# Shaping a minibinder for a HigA antitoxin

How can a small helical protein cover a patch of aromatic and aliphatic side chains while also accommodating the charged residues and exposed backbone around it? That is the problem posed by this site on an addiction module antidote protein of the HigA family, from the Telluria group. All structures and effects here come from computational prediction, and real binding may differ.

Target sequence: MRTRLEEIHPGEILLAEFLQPLGLTISQLAQEIEVGQEVLATVVDRREAITADLAQRLGKRFKVSAQFWLNLQAEYDKRMLLGHLLP

Starting binder, 78 residues: SFVESSKKFLRYLRQLAFESPEAAAQLALDFIQFAFRVLKEQGKPELLRELARFVREEYGDYAEKYEEYREVIEEALQ

Backbone model:
């Protein structure tokens, strides 16, 4: 019946694979990478996209590339667009 | 657990349709290296080897094609 993967927002990955395993809170990460807590909270809450600036800061903090985050965001955006085009 | 959620994410990445196989391979490798680093730094070598065995099987085609995959996997299995 369903043949497509569920779209995973990059904020879900940030929470489940980065914050939780490292025991980091949103407040702690926000302070470490010098962004507002709301910037991270809205991304984790799937309400906002990861911007290029945030991707750079996350890449540096976690030693993954900024492109890792941007690719996840681009895949999410692409799949959400396709979902709107399908009946 | 981190190992089980990491396996789930890596399976998810296998099913995405990326623009090129090189882009797909690099994105997964970035995460694999991060996950191996986390388990190494936490002093969990048995979990590290478990995840590395999963990567060897799930990403075996990339390990055949890309030398860095083989190197990362073999180091984790030491």
């Amino acid at each position: 019946m369903r043949t497509r993967l569920e779209e995973i927002h990059p904020g879900e990955i940030l929470l489940a694979e980065f914050l939780q395993p490292l025991g980091l809170t949103i407040s702690q990460l926000a302070q470490e990478i010098e962004v507002g807590q709301e910037v991270l909270a809205t991304v984790v809450d799937r309400r906002e996209a990861i911007t290029a600036d945030l991707a750079q800061r996350l890449g540096k903090r976690f030693k993954v590339s900024a492109q890792f985050w941007l690719n996840l965001q681009a895949e999410y955006d692409k799949r959400m667009l396709l979902g709107h085009l399908l009946p | 657990s981190f190992v089980e959620s990491s396996k789930k994410f890596l399976r998810y990445l296998r099913q995405l349709a990326f623009e090129s196989p090189e882009a797909a391979a690099q994105l997964a490798l970035d995460f694999i290296q991060f996950a191996f680093r986390v388990l190494k730094e936490q002093g969990k070598p048995e979990l590290l080897r478990e995840l590395a065995r999963f990567v060897r099987e799930e990403y075996g085609d990339y390990a055949e094609k890309y030398e860095e995959y083989r190197e990362v996997i073999e180091e984790a299995l030491q």

Each trial alters the parent sequence, meaning the best design so far, and is compared with it.

## Trial 1: Ser6Lys

Ser6, in the binder's first helix, hydrogen-bonds to target Glu17. Is the Ser6Lys variant a stronger binder than the parent sequence?

Prediction: No, about equivalent. Lysine forms a salt bridge with Glu17, perhaps merely trading one exposed polar interaction for another. The parent sequence stays.

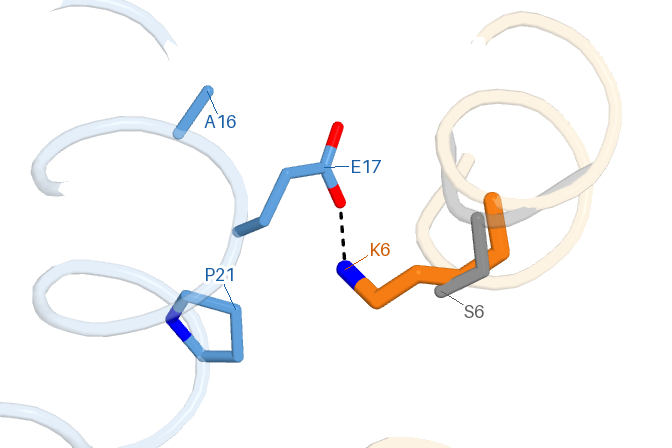
Ser6Lys beside target Ala16, Glu17 and Pro21, with the old side chain gray, the new one orange and target residues blue. The close-ups each come from a single predicted structure, whose polar contacts are dashed; the text counts only contacts that most of the models share.

## Trial 2: Tyr12Asp

Binder Tyr12, also in the first helix, rests against target Ile8 and hydrogen-bonds to its backbone. What is the effect of Tyr12Asp on binding?

Prediction: Neutral. Aspartate still touches Ile8 but loses the hydrogen bond, which suggests that this bond is dispensable here. Tyrosine is retained.

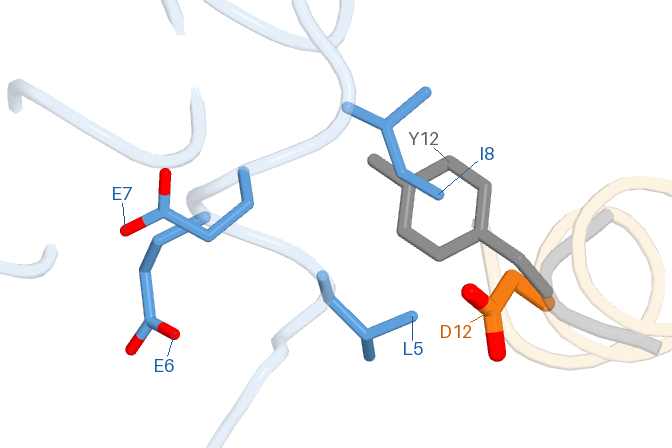
Tyr12Asp near target Leu5, Glu6, Glu7 and Ile8.

## Trial 3: Tyr12Gly and Phe34Met

Binder Tyr12 meets target Ile8, while Phe34, in the second helix, nestles among target Phe18, Leu22, Phe62 and Val64. Do Tyr12Gly and Phe34Met improve complementarity?

Prediction: No, binding worsens greatly. The binder shifts position, and glycine makes no lasting contact. Methionine touches target Phe18, Val64 and Phe68 but misses Leu22 and Phe62. Poorer filling of this hollow, a helix destabilized by glycine, or both could be responsible. Neither is kept.

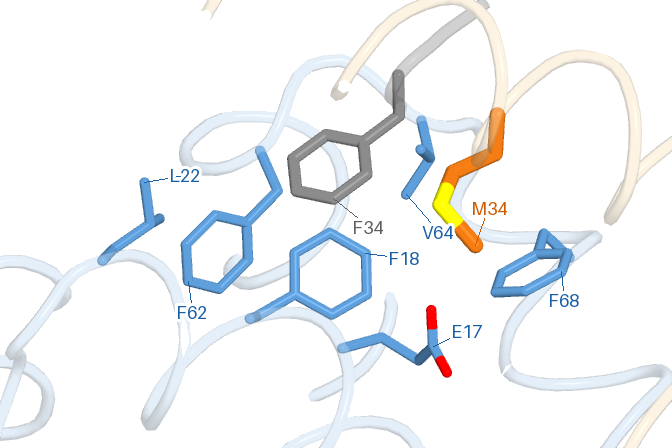
Phe34Met among target Glu17, Phe18, Leu22, Phe62, Val64 and Phe68.

## Trial 4: Phe9Asp and Leu27Phe

Binder Phe9, in the first helix, contacts target Ile13, Phe68 and Leu72. Leu27, in the second, contacts target Phe68, Asn71 and Leu72. Would you expect Phe9Asp with Leu27Phe to loosen the binder's hold?

Prediction: Yes, it loosens greatly. Phe27 keeps leucine's partners, but Asp9 brings negative charge against hydrophobic Ile13 and close to Glu17. That mismatch is a plausible cause, though the bulkier Phe27 may contribute. Both are discarded.

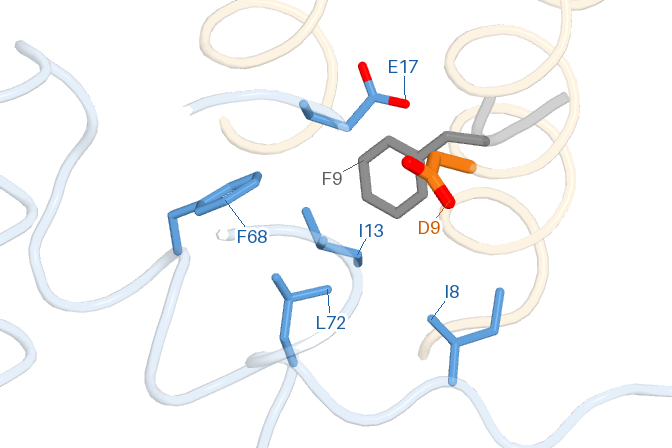
Phe9Asp near target Ile8, Ile13, Glu17, Phe68 and Leu72.

## Trial 5: Tyr12Leu and Arg37Glu

Binder Tyr12 lies against target Ile8, and Arg37, in the second helix, hydrogen-bonds to the backbone of target Phe62. Do Tyr12Leu and Arg37Glu bring about stronger binding?

Prediction: No, binding weakens. Leucine touches Ile8 without a hydrogen bond, and Glu37 has no steady partner. Since position 12 tolerates aspartate, suspicion falls on the lost arginine, but this pair cannot settle the matter. The parent sequence stands.

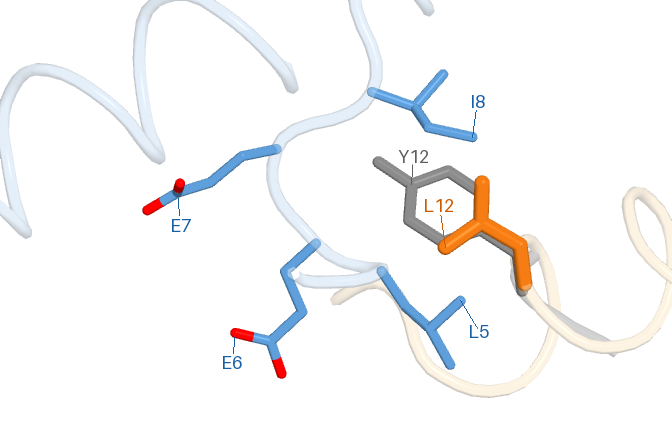
Tyr12Leu beside target Leu5, Glu6, Glu7 and Ile8.

## Trial 6: Phe18Asp and Phe34Leu

The binder's own Phe18, in the first helix, touches target Glu75, and its Phe34 occupies the hydrophobic hollow. Do Phe18Asp and Phe34Leu leave binding better or worse?

Prediction: Worse. Asp18 makes no steady contact, and Leu34 reaches target Phe18 and Val64 but not Leu22 or Phe62. Leucine, like methionine, may underfill the hollow, although neither is tested alone. The pair is dropped.

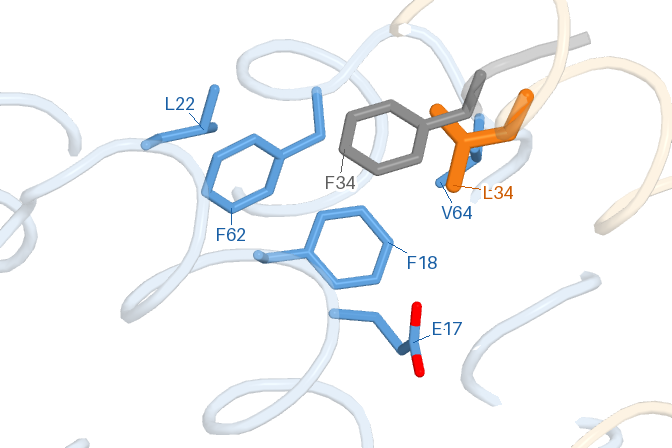
Phe34Leu among target Glu17, Phe18, Leu22, Phe62 and Val64.

## Trial 7: Val72Ala

Binder Val72 sits in the fourth helix, with no lasting target contact. Is the Val72Ala variant a stronger binder than the parent sequence?

Prediction: Yes, stronger. Alanine makes no contact either, but elsewhere binder Leu16 meets target Leu5, Glu19 forms a salt bridge with target Arg79, and Ser20 hydrogen-bonds to target Glu75. Similar contacts appear in earlier variants that bring no gain, so they do not fully explain this one. Alanine may act indirectly by favoring the helix. Val72Ala joins the parent sequence.

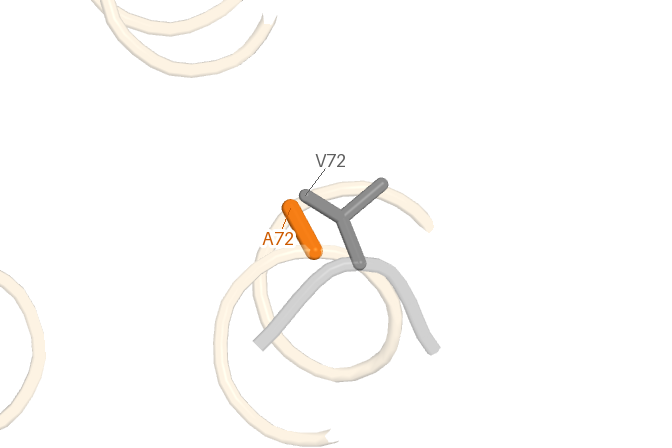
Val72Ala, with no target residue close enough to be drawn.

## Trial 8: Leu27Ile

Binder Leu27 lies against target Phe68, Asn71 and Leu72. What effect does Leu27Ile have on binding?

Prediction: Positive. Isoleucine has the same partners, so the contacts offer no explanation. Moving the branch closer to the backbone may give a snugger fit at equal size. Leu27Ile is carried forward.

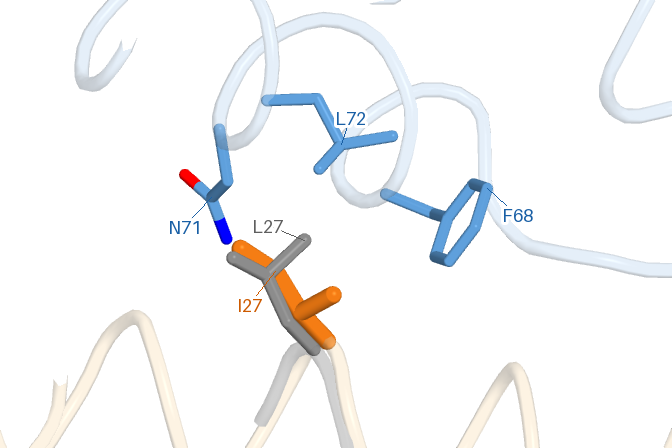
Leu27Ile against target Phe68, Asn71 and Leu72.

## Trial 9: Arg37Glu

Binder Arg37 now hydrogen-bonds to the backbone of target Phe62 and Lys63. Does Arg37Glu alone improve complementarity?

Prediction: No, binding worsens. Glutamate loses both partners. Arginine can donate hydrogen bonds to backbone carbonyls and a carboxylate cannot, which probably explains this result and contributes to that of trial 5. Arginine stays.

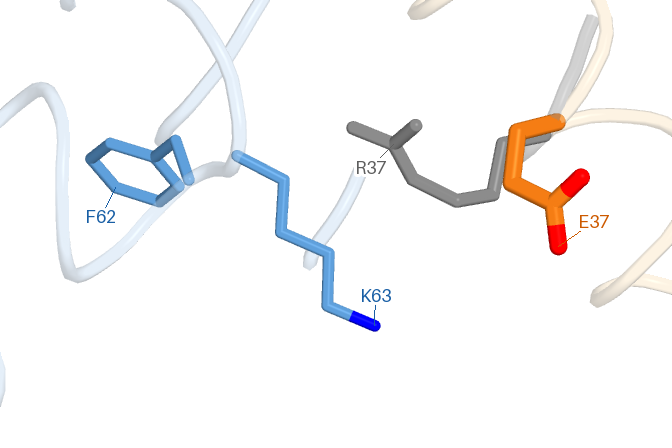
Arg37Glu beside target Phe62 and Lys63.

## Trial 10: Ser6Ala and Asp30Glu

Binder Ser6 hydrogen-bonds to target Glu17. Asp30, in the second helix, hydrogen-bonds to target Ser65 and touches Phe68. Would you expect Ser6Ala with Asp30Glu to loosen the hold?

Prediction: No, it tightens. Ala6 only grazes Glu17, while Glu30 bonds to both the side chain and backbone of Ser65 and still touches Phe68. Binder Gln26 also bonds to Ser65. Glutamate's longer reach may help, as may alanine's preference for helices. Both enter the parent sequence.

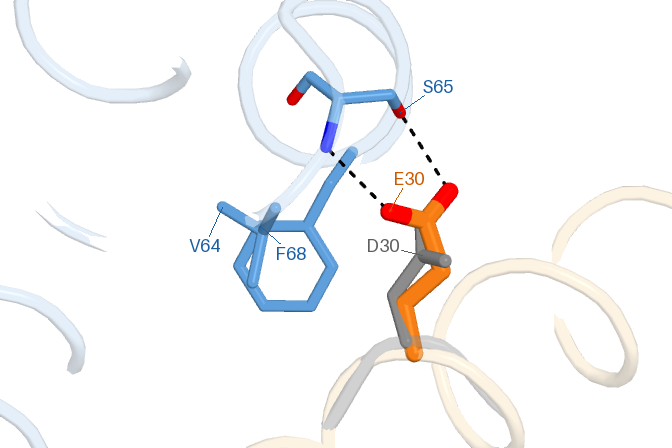
Asp30Glu near target Val64, Ser65 and Phe68.

## Trial 11: Tyr12Met and Ile27Val

Binder Tyr12 now touches target Leu5 and Ile8 and bonds to the Glu6 backbone. Ile27 meets target Phe68, Asn71 and Leu72. Do Tyr12Met and Ile27Val bring about stronger binding?

Prediction: No, weaker binding results. Both keep their packing partners, but methionine lacks the hydrogen bond, and the binder's links from Glu19 to target Arg79 and from Ser20 to target Glu75 disappear. Valine may also be too small. Neither is adopted.

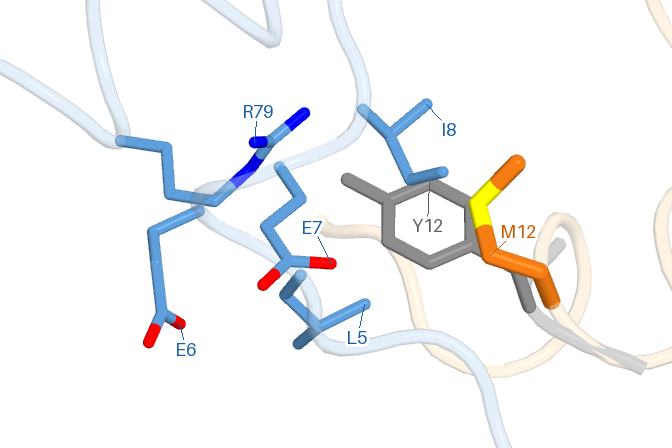
Tyr12Met near target Leu5, Glu6, Glu7, Ile8 and Arg79.

## Trial 12: Tyr12Leu and Ser20Arg

Binder Tyr12 bonds to the target's Glu6 backbone, and Ser20, in the loop between the first two helices, bonds to target Glu75. Is binding better or worse with Tyr12Leu and Ser20Arg?

Prediction: Far worse. Leucine touches target Arg4 and Ile8 but loses the hydrogen bond. Arg20 forms a salt bridge with Glu75 yet approaches target Lys78, where repulsion may offset the attraction. The parent sequence is unchanged.

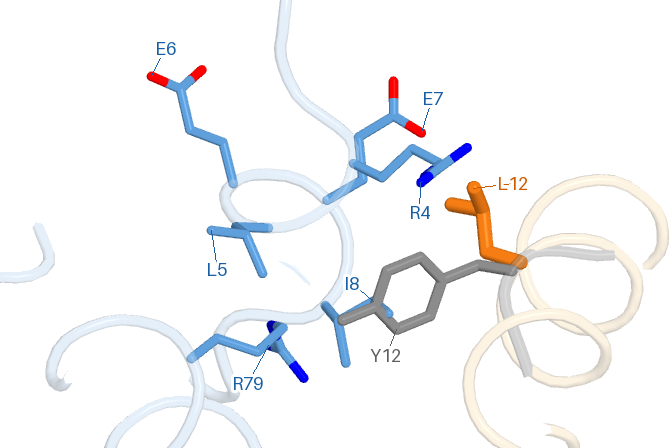
Tyr12Leu near target Arg4, Leu5, Glu6, Glu7, Ile8 and Arg79.

## Trial 13: Ser20Arg and Glu30Asp

Binder Ser20 bonds to target Glu75, and Glu30 engages the side chain and backbone of target Ser65. Is the variant with Ser20Arg and Glu30Asp a stronger binder?

Prediction: No, much weaker. Arg20 again pairs with Glu75 while crowding Lys78. Asp30 misses the Ser65 backbone, and binder Gln26 loses its bond to Ser65. Arginine is common to this setback and the last, which implicates it without isolating it. Both substitutions are rejected.

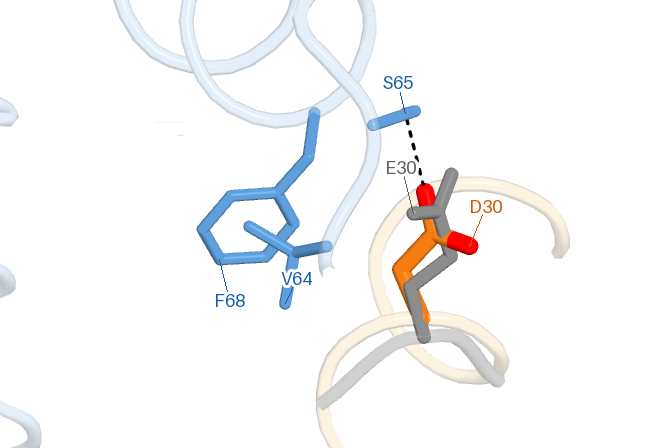
Glu30Asp beside target Val64, Ser65 and Phe68.

## Trial 14: Ala23Thr and Phe31Lys

In the binder's second helix, Ala23 touches target Glu75, and Phe31 lies against target Glu17 and Phe68. What is the effect of Ala23Thr with Phe31Lys?

Prediction: Strongly negative. Thr23 meets target Asn71 instead. Lys31 gains a salt bridge and a backbone hydrogen bond with Glu17 but leaves Phe68. These polar bonds may be poor compensation for aromatic packing, though threonine could share the blame. Neither is retained.

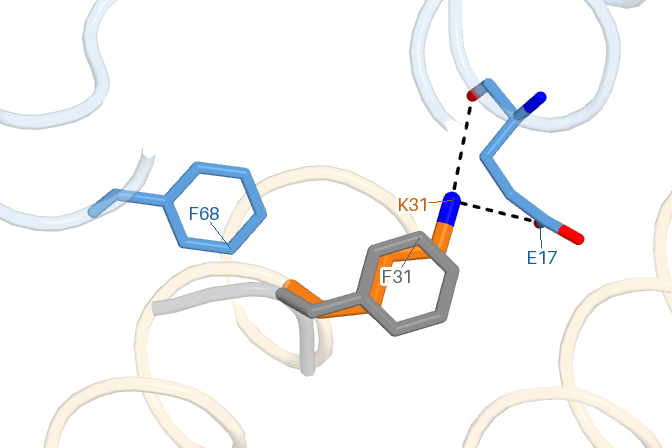
Phe31Lys near target Glu17 and Phe68.

## Trial 15: Phe2Glu and Val38Phe

Binder Phe2, early in the first helix, touches target Glu17 and Pro21. Val38, in the second, touches target Leu22. Do Phe2Glu and Val38Phe improve complementarity?

Prediction: No, binding is about unchanged. Glu2 has no steady contact, while Phe38 covers Pro21 and Leu22. Loss and gain may cancel, or both may matter little. The parent sequence stays.

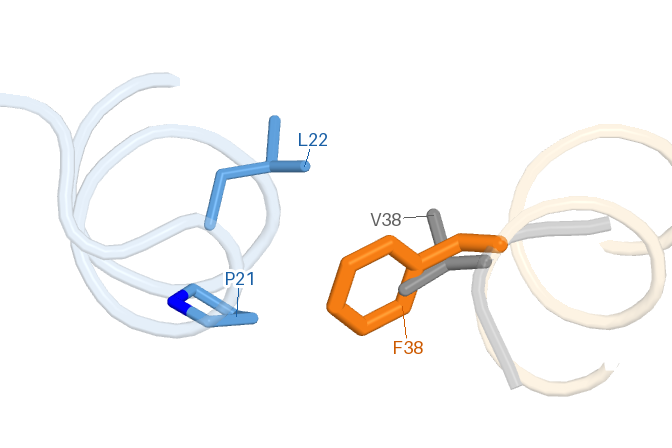
Val38Phe against target Pro21 and Leu22.

## Trial 16: Ser5Val

Binder Ser5, in the first helix, hydrogen-bonds to target Glu17. Would you expect Ser5Val to loosen the hold?

Prediction: No, the hold is much the same. Valine merely brushes target Ala16 and Glu17, suggesting that the hydrogen bond contributes little. Serine is retained.

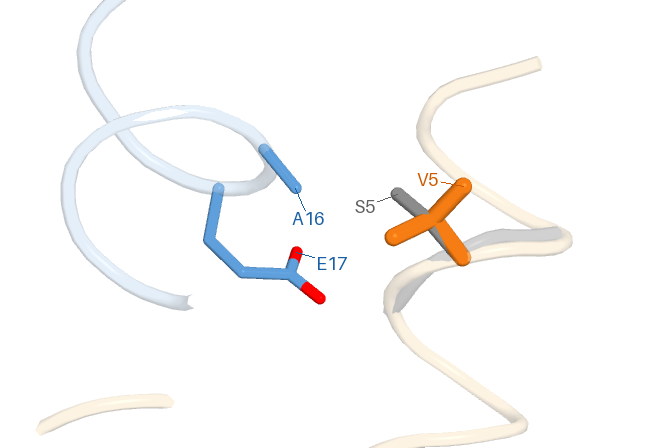
Ser5Val beside target Ala16 and Glu17.

## The resulting design

The best design comes from trial 10 and carries Ser6Ala, Leu27Ile, Asp30Glu and Val72Ala. It is predicted to bind far better than the starting binder, with a confidently modelled interface.

Final sequence: SFVESAKKFLRYLRQLAFESPEAAAQIALEFIQFAFRVLKEQGKPELLRELARFVREEYGDYAEKYEEYREAIEEALQ

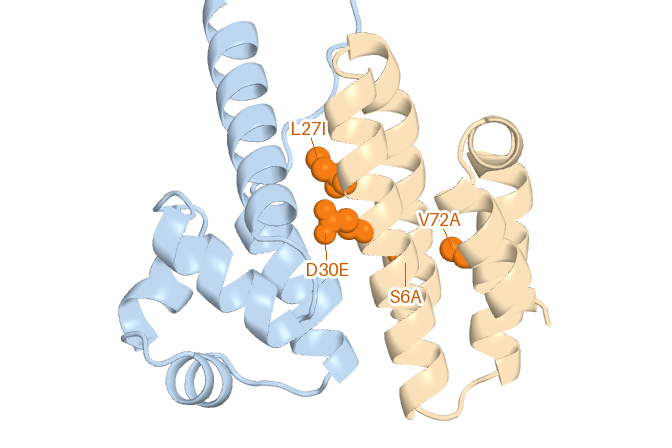
The final complex, with the target pale blue, the binder pale orange and side chains that differ from the start shown as orange spheres.

## What this target wants

The predictions favor a hydrophobic center supplied by the binder's first two helices. Isoleucine is the preferred residue tried at position 27, against target Phe68, Asn71 and Leu72. Phenylalanine appears to suit position 9 by target Ile13 and Leu72, position 31 by Phe68, and position 34 by Phe18, Leu22 and Phe62, although the evidence for each comes from paired substitutions.

Around this center, they favor side chains that reach the target's backbone: Arg37 for Phe62 and Lys63, and probably Glu30 for Ser65. Small Ser20 appears to suit target Glu75, and alanine is preferred to valine at binder position 72, away from the interface. Binder positions 5 and 6 look tolerant, as does position 12 in the starting design.

The predictions argue against glutamate at 37 and, less directly, against charges at 9 or 31, smaller side chains at 34, and arginine at 20 beside target Lys78. A new salt bridge is no assurance of tighter predicted binding at this site.